# Side-chain swaps in a nanobody against a Herbaspirillum DUF1566 protein

Target sequence: MILLDKMPVAIGHGERYAGLILGTGEHRSHHVILLPGEASRVSWQAAHQWSLERGGDLPTRRELALLLANRRECFQEGCYWSGEKFSIDSLYAWNQFFCTGTQYNDHVSNSMMARAIRRVAVDE

Starting nanobody sequence: QVQLQESGGGLVQPGGSLRLSCAASGFTISDVNMSWVRQAPGEGREWVSDISKIGGRTYYADSVKGRFTIARDNVKNTLYLLMDSLKSDDTAVYYCARWAYNEYGADYVDYWGQGTQVTVSS

Folding the sequences together gives this model.
């Protein structure tokens, strides 16, 4: 996607377009829009609830990688929660260290940062 | 068809106890992650407790830790919240919630119960 005005992607005040995630069969292709605001020192459940209150969601691991590539300036050095629990043990969730881009899974009670995104599905 | 039916709420005095139940149908409760969530009037949702499908591991919000216990009965296909030492701050509608993955690969609640009211009167 080269021109945003050719896609029905509305960018609100304080929002930042982060790019396109290509679908994988199970998951839809979609645009990712970074919402304003940041949560600090939050557990995973608090981060998840905070993101919903912003009108969005926590980013997936793929979306965090996209954010690192396209919107790194919007993040502090440190770990940010993803919206993905660890598939083997839901007391753990994935996060990304924005200094290096490394993704870890950590216990949901750990304190990390969070930012919220919203998604716009690609029309079929 | 998936259904979650909460029950066991009511009016209780401070220091009292209640057991909430969430009867599940249309799926096996041990196959999914489940939560109890509460909402007081005019406030946002508060995530109270989780139980994982793997090993039945549990998590509690600091506000309820030591007072509430989440439990699962796989024979009755029912989730429980055992509430002790109730305070006025615990007054809320309590919902059970089932976790799944959304169409973008993120975890989300795909089914909520209808809720059961807990009122702790002073």
């Amino acid at each position: 996607m080269i021109l945003l005005d050719k896609m029905p992607v509305a960018i609100g005040h304080g929002e930042r377009y982060a790019g396109l995630i290509l679908g994988t069969g199970e998951h839809r292709s979609h645009h990712v829009i970074l919402l304003p605001g940041e949560a600090s020192r939050v557990s995973w459940q608090a981060a998840h609830q905070w993101s919903l209150e912003r009108g969005g969601d926590l980013p997936t691991r793929r979306e965090l990688a996209l954010l690192l590539a396209n919107r790194r300036e919007c993040f502090q050095e440190g770990c940010y929660w993803s919206g993905e629990k660890f598939s083997i043990d839901s007391l753990y969730a994935w996060n990304q260290f924005f200094c290096t881009g490394t993704q870890y899974n950590d216990h949901v009670s750990n304190s990390m940062m969070a930012r919220a995104i919203r998604r716009v599905a690609v029309d079929e | 068809q998936v259904q979650l039916q909460e029950s066991g709420g009511g009016l209780v005095q401070p220091g009292g106890s209640l057991r909430l139940s969430c009867a599940a149908s249309g799926f096996t409760i041990s196959d999914v992650n489940m939560s109890w969530v509460r909402q007081a009037p005019g406030e946002g949702r508060e995530w109270v407790s989780d139980i994982s499908k793997i090993g039945g591991r549990t998590y509690y919000a600091d506000s309820v830790k030591g007072r509430f216990t989440i439990a699962r009965d796989n024979v009755k296909n029912t989730l429980y919240l055992l509430m002790d030492s109730l305070k006025s701050d615990d007054t809320a509608v309590y919902y059970c919630a089932r976790w799944a993955y959304n169409e973008y690969g993120a975890d989300y609640v795909d089914y909520w119960g209808q809720g059961t009211q807990v009122t702790v009167s002073s």

The target is a DUF1566 domain-containing protein from an unclassified Herbaspirillum. Its site includes a helix bearing W44, Q45 and H48, the strand residues H30 and R119, and loops spanning D57 to T60 and G83 to L91. All structures and effects on binding are computed estimates, untested by experiment.

Residues are numbered sequentially along each chain, not by an antibody scheme. Each step alters the parent, the best design so far.

## Step 1: Y104F + D107L

When introduced into this binder, Y104F + D107L is predicted to impair binding. In the parent's CDR3, Y104 rests against target H30 and R119, while D107 hydrogen-bonds to the backbone of target G83 and K85. The variant has no reliable placement on the target. Leucine cannot make aspartate's side-chain hydrogen bond to K85, a plausible cost, but this step does not separate the swaps.

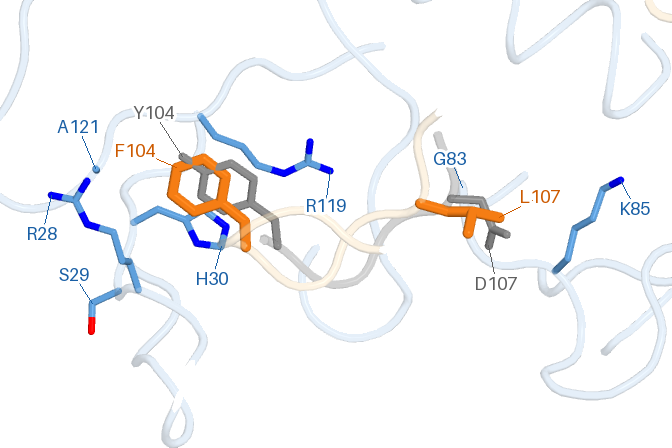
Y104F + D107L near target H30, G83, K85 and R119, with old side chains gray, new ones orange and target residues blue. In every panel, a dashed line is a polar contact in that particular model; the description keeps to bonds found in a majority of the models.

## Step 2: Y59W + A106N

With Y59W + A106N, predicted binding improves. In CDR2, the larger ring at 59 keeps target V108 and trades S109 for Q45. In CDR3, where alanine only grazed the surface, N106 hydrogen-bonds to target D57 and the L58 backbone. Elsewhere, binder W47 gains target H48, and binder E103 loses target R28. Either swap or both may supply the gain, and both are carried forward.

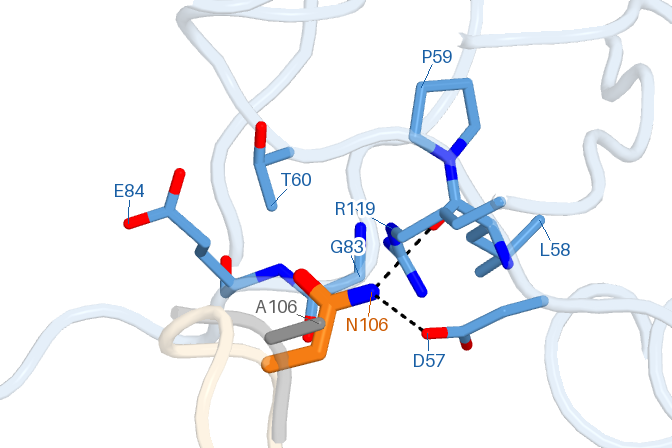
A106N beside target D57, L58, T60 and G83.

## Step 3: W59Y + Y104F

With W59Y + Y104F in place, the binder is expected to fall far short of the parent. The swaps shrink the ring lying against target Q45 and V108 and remove a hydroxyl near H30 and R119. No dependable complex emerges to show which matters more.

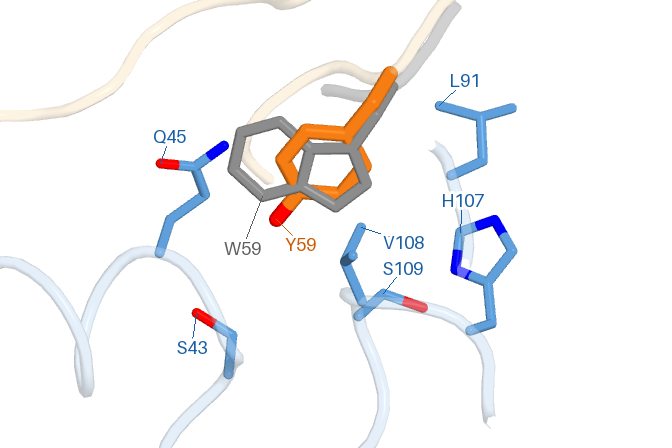
W59Y beside target Q45, V108 and S109.

## Step 4: I54M

Introducing I54M is predicted to weaken binding greatly. The parent's I54, in CDR2, leans on target I88, whereas the variant cannot be placed with confidence. Methionine is also hydrophobic, so its greater flexibility or different shape may be responsible.

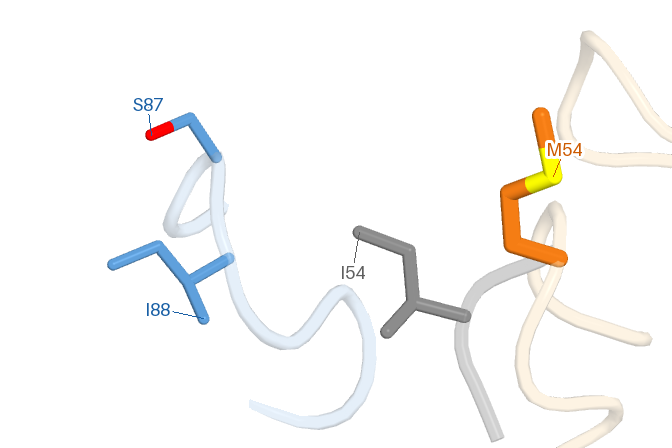
I54M beside target S87 and I88.

## Step 5: N106G

With N106G, computed binding suffers severely, and no convincing pose remains. Glycine has no side chain to hydrogen-bond with target D57 and L58, and it may also loosen CDR3. This single swap suggests that the asparagine contributes in its own right.

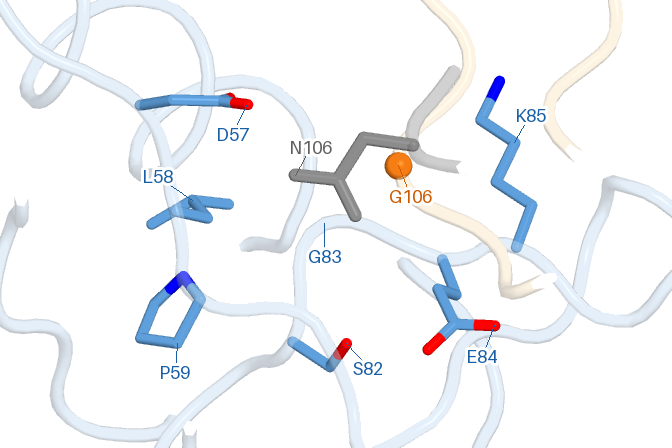
N106G, laid onto the parent's pose, near target D57, L58 and G83.

## Step 6: S52H

Carrying S52H, the modelled binder probably underperforms the parent. Serine in CDR2 only brushes target S90, while histidine hydrogen-bonds to S90 and the I88 backbone and presses against D89. However, binder N33 loses its hydrogen bond to S90, and binder I54 loses I88. The bulkier residue seems to gain contacts at its neighbours' expense, and serine stays.

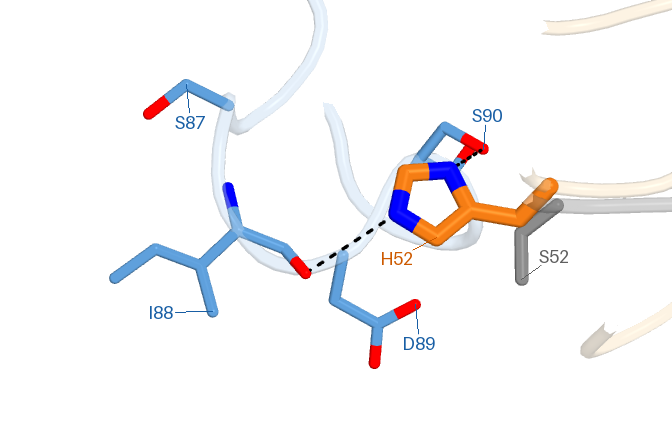
S52H beside target I88, D89 and S90.

## Step 7: W99S

In this binder, W99S is predicted to impair binding sharply. The broad ring of W99, in CDR3, lies against W44 and H48 on the target helix. Serine is probably too small to replace that surface, and the variant has no well-defined bound position.

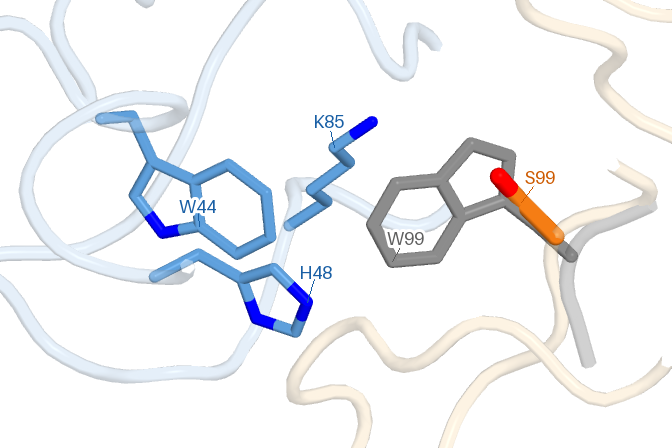
W99S, laid onto the parent's pose, near target W44, H48 and K85.

## Step 8: D50E

For D50E, predicted binding improves. The parent's D50, in CDR2, forms a salt bridge with target K85 and a hydrogen bond with Q45. Glutamate keeps the bridge and bonds to target S90 instead. Its extra methylene may let the same charge sit more comfortably by the lysine. This variant becomes the parent.

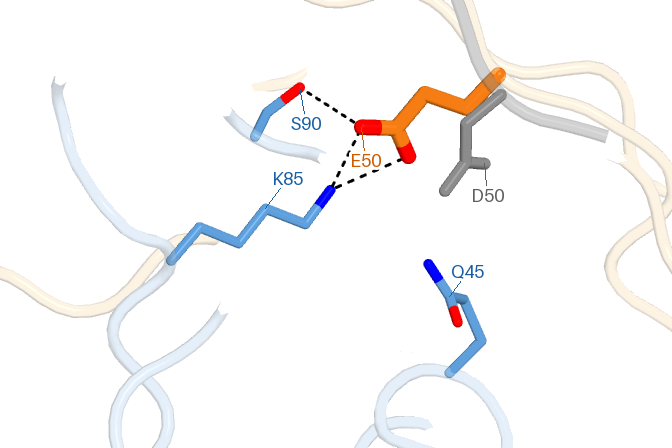
D50E among target Q45, K85 and S90.

## Step 9: E50R + G105P

With E50R + G105P in place, the binder is predicted to trail the parent badly. Arginine puts a positive charge where glutamate paired with target K85, and proline restricts the CDR3 backbone near target E84. Repulsion and strain are both plausible, but there is no trustworthy pose to distinguish them.

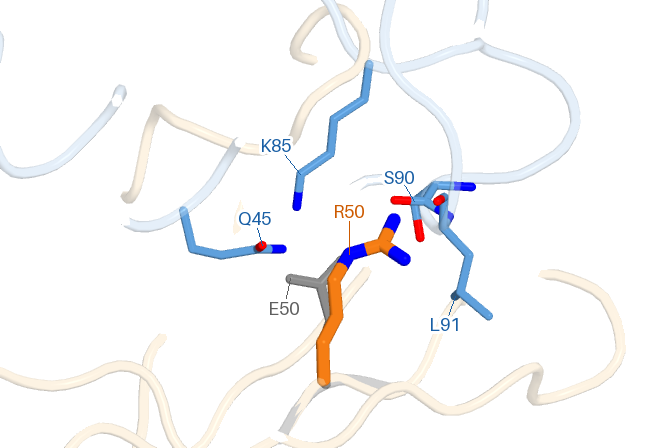
E50R, laid onto the parent's pose, near target Q45, K85 and S90.

## Step 10: N33D + Y101K

Introduced together, N33D + Y101K greatly improve predicted binding. In CDR1, D33 keeps the hydrogen bond to target S90 and adds a salt bridge to K85. In CDR3, Y101 had no stable contact, and K101 only skims K85. Binder S52 now bonds to S90 in place of binder E50, while W99 and N106 gain target K85 and T60, respectively.

The new charge pair is the most visible explanation, although neither swap is tested alone. Both pass into the parent.

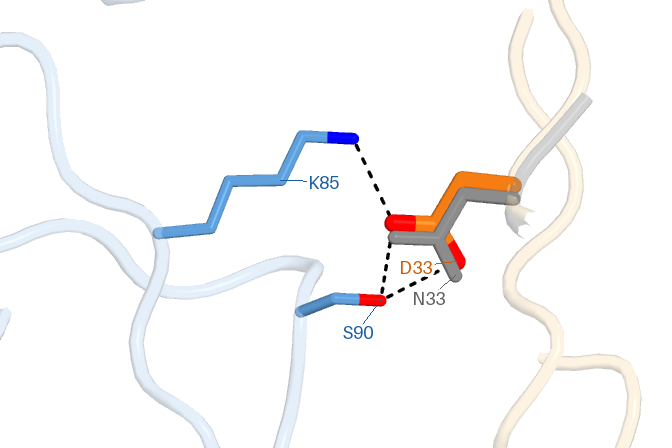
N33D beside target K85 and S90.

## Step 11: Y104F

With Y104F alone, computed binding is essentially unaffected. Phenylalanine lies against target H30 and R119 as tyrosine does, so the hydroxyl appears dispensable. This points to the accompanying swaps as the likelier causes in steps 1 and 3, although those had different parents. The parent keeps Y104.

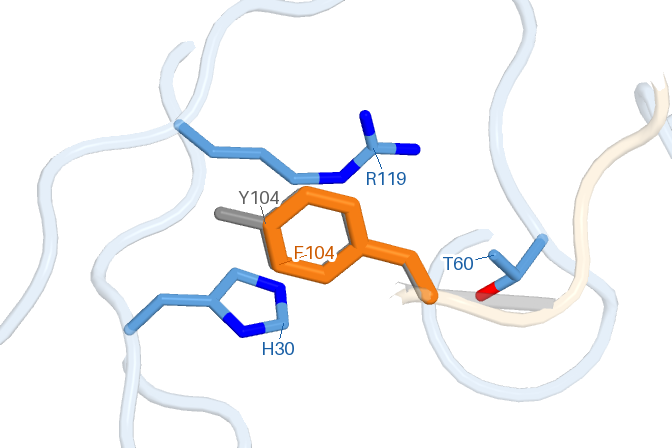
Y104F beside target H30, T60 and R119.

## Step 12: I54H + N102K

Bearing I54H + N102K, the modelled binder roughly matches the parent. H54 retains contact with target I88 and D89 and adds hydrogen bonds to S90 and the S87 backbone. In CDR3, K102 replaces a hydrogen bond to target D57 with a salt bridge, but approaches the positive target R119. Binder R57 also packs less against D89. Gains and costs may cancel, and neither swap is kept.

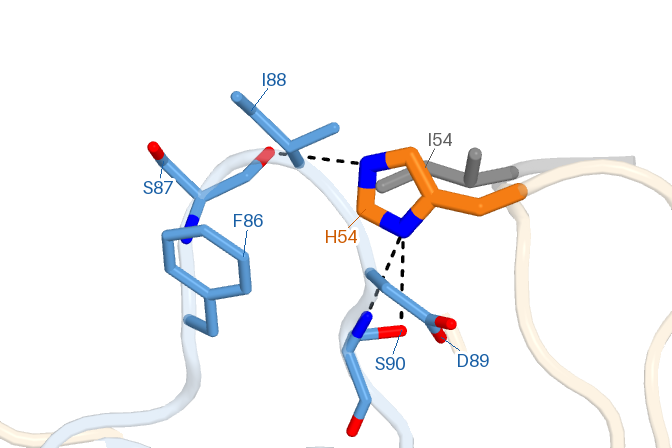
I54H beside target S87, I88, D89 and S90.

## Step 13: Y104P

Placed in this binder, Y104P is predicted to impair binding severely, and the pose becomes uncertain. Unlike phenylalanine, proline removes the aromatic face offered to target H30 and R119. It also constrains the backbone, and either effect could explain the loss.

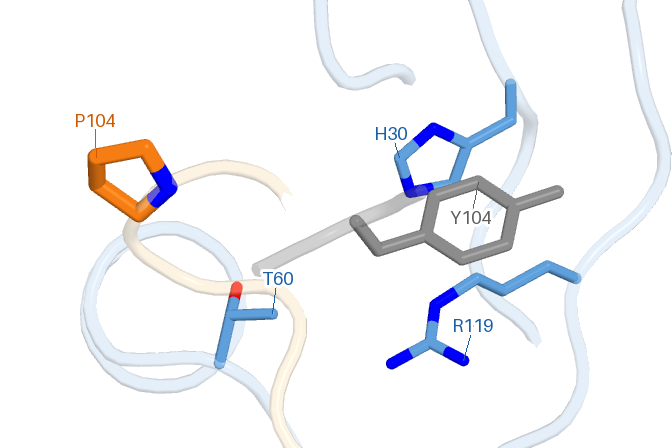
Y104P, laid onto the parent's pose, near target H30 and R119.

## Step 14: W59Y + D107I

With W59Y + D107I, expected binding suffers greatly. Y59 gives up target L91 for S109. I107 preserves the backbone bond to target G83 and the packing against W44 and K85, but loses the hydrogen bond to the K85 backbone. Binder D33 also loses its salt bridge to K85, and W99 its contact there. The network around this lysine seems disturbed, though neither swap can be blamed alone.

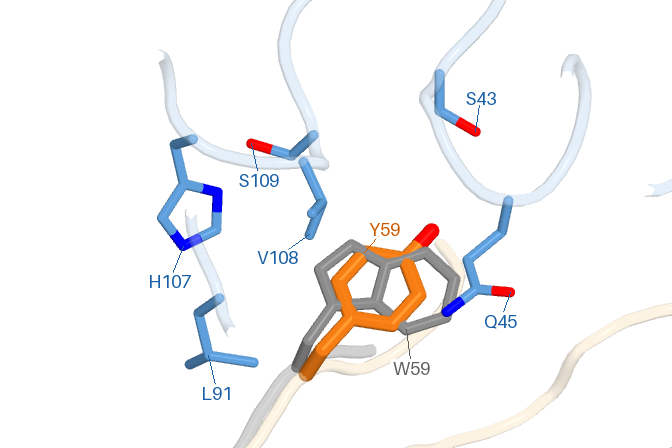
W59Y near target Q45, L91, V108 and S109.

## Step 15: E50D + N106R

With E50D + N106R in place, the binder is predicted to fall far below the parent. The shorter D50 holds target Q45 but loses K85 and L91. R106 pairs with target D57 and bonds to H48, yet gives up L58 and T60. Binder S52 and N102 lose their hydrogen bonds too. The new salt bridge apparently cannot repay these losses, and the parent stands.

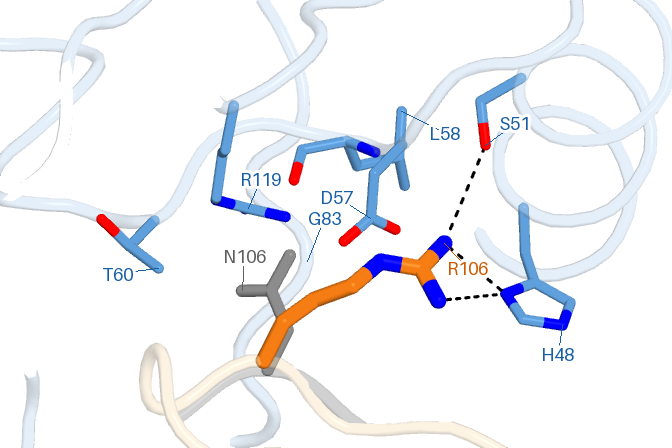
N106R among target H48, D57, L58 and G83.

## The resulting design

The best design carries N33D + D50E + Y59W + Y101K + A106N and is predicted to bind far better than the start.

Final sequence: QVQLQESGGGLVQPGGSLRLSCAASGFTISDVDMSWVRQAPGEGREWVSEISKIGGRTWYADSVKGRFTIARDNVKNTLYLLMDSLKSDDTAVYYCARWAKNEYGNDYVDYWGQGTQVTVSS

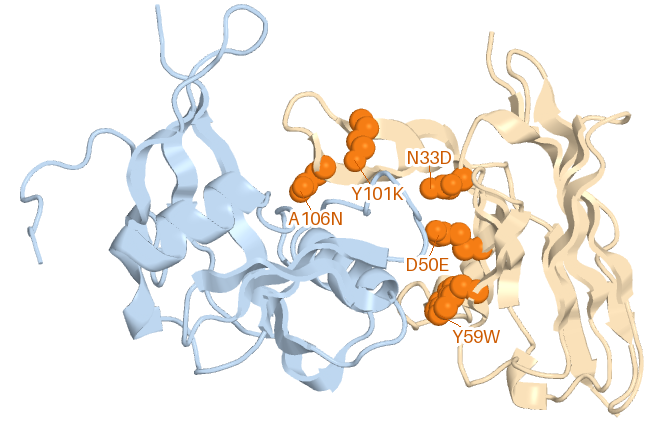
The final complex, with the target pale blue, the binder pale orange and side chains that differ from the start as orange spheres.

## What this target wants

The predictions favor acidic binder residues around target K85: D33 and E50 for its charge, and D107 for its backbone. They also favor aromatic surfaces, with W99 against target W44 and H48, tyrosine or phenylalanine at 104 against H30 and R119, and probably W59 against Q45, L91 and V108. Asparagine at 106 suits target D57 and L58, while a small S52 and I54 fit the loop from I88 to S90. Histidine at 54 is tolerated alongside N102K.

The predictions disfavor methionine at 54, serine at 99, proline at 104, glycine at 106 and probably histidine at 52. On the weaker evidence of paired swaps, they also argue against hydrophobic residues at 107, arginine at 50 or 106, and proline at 105.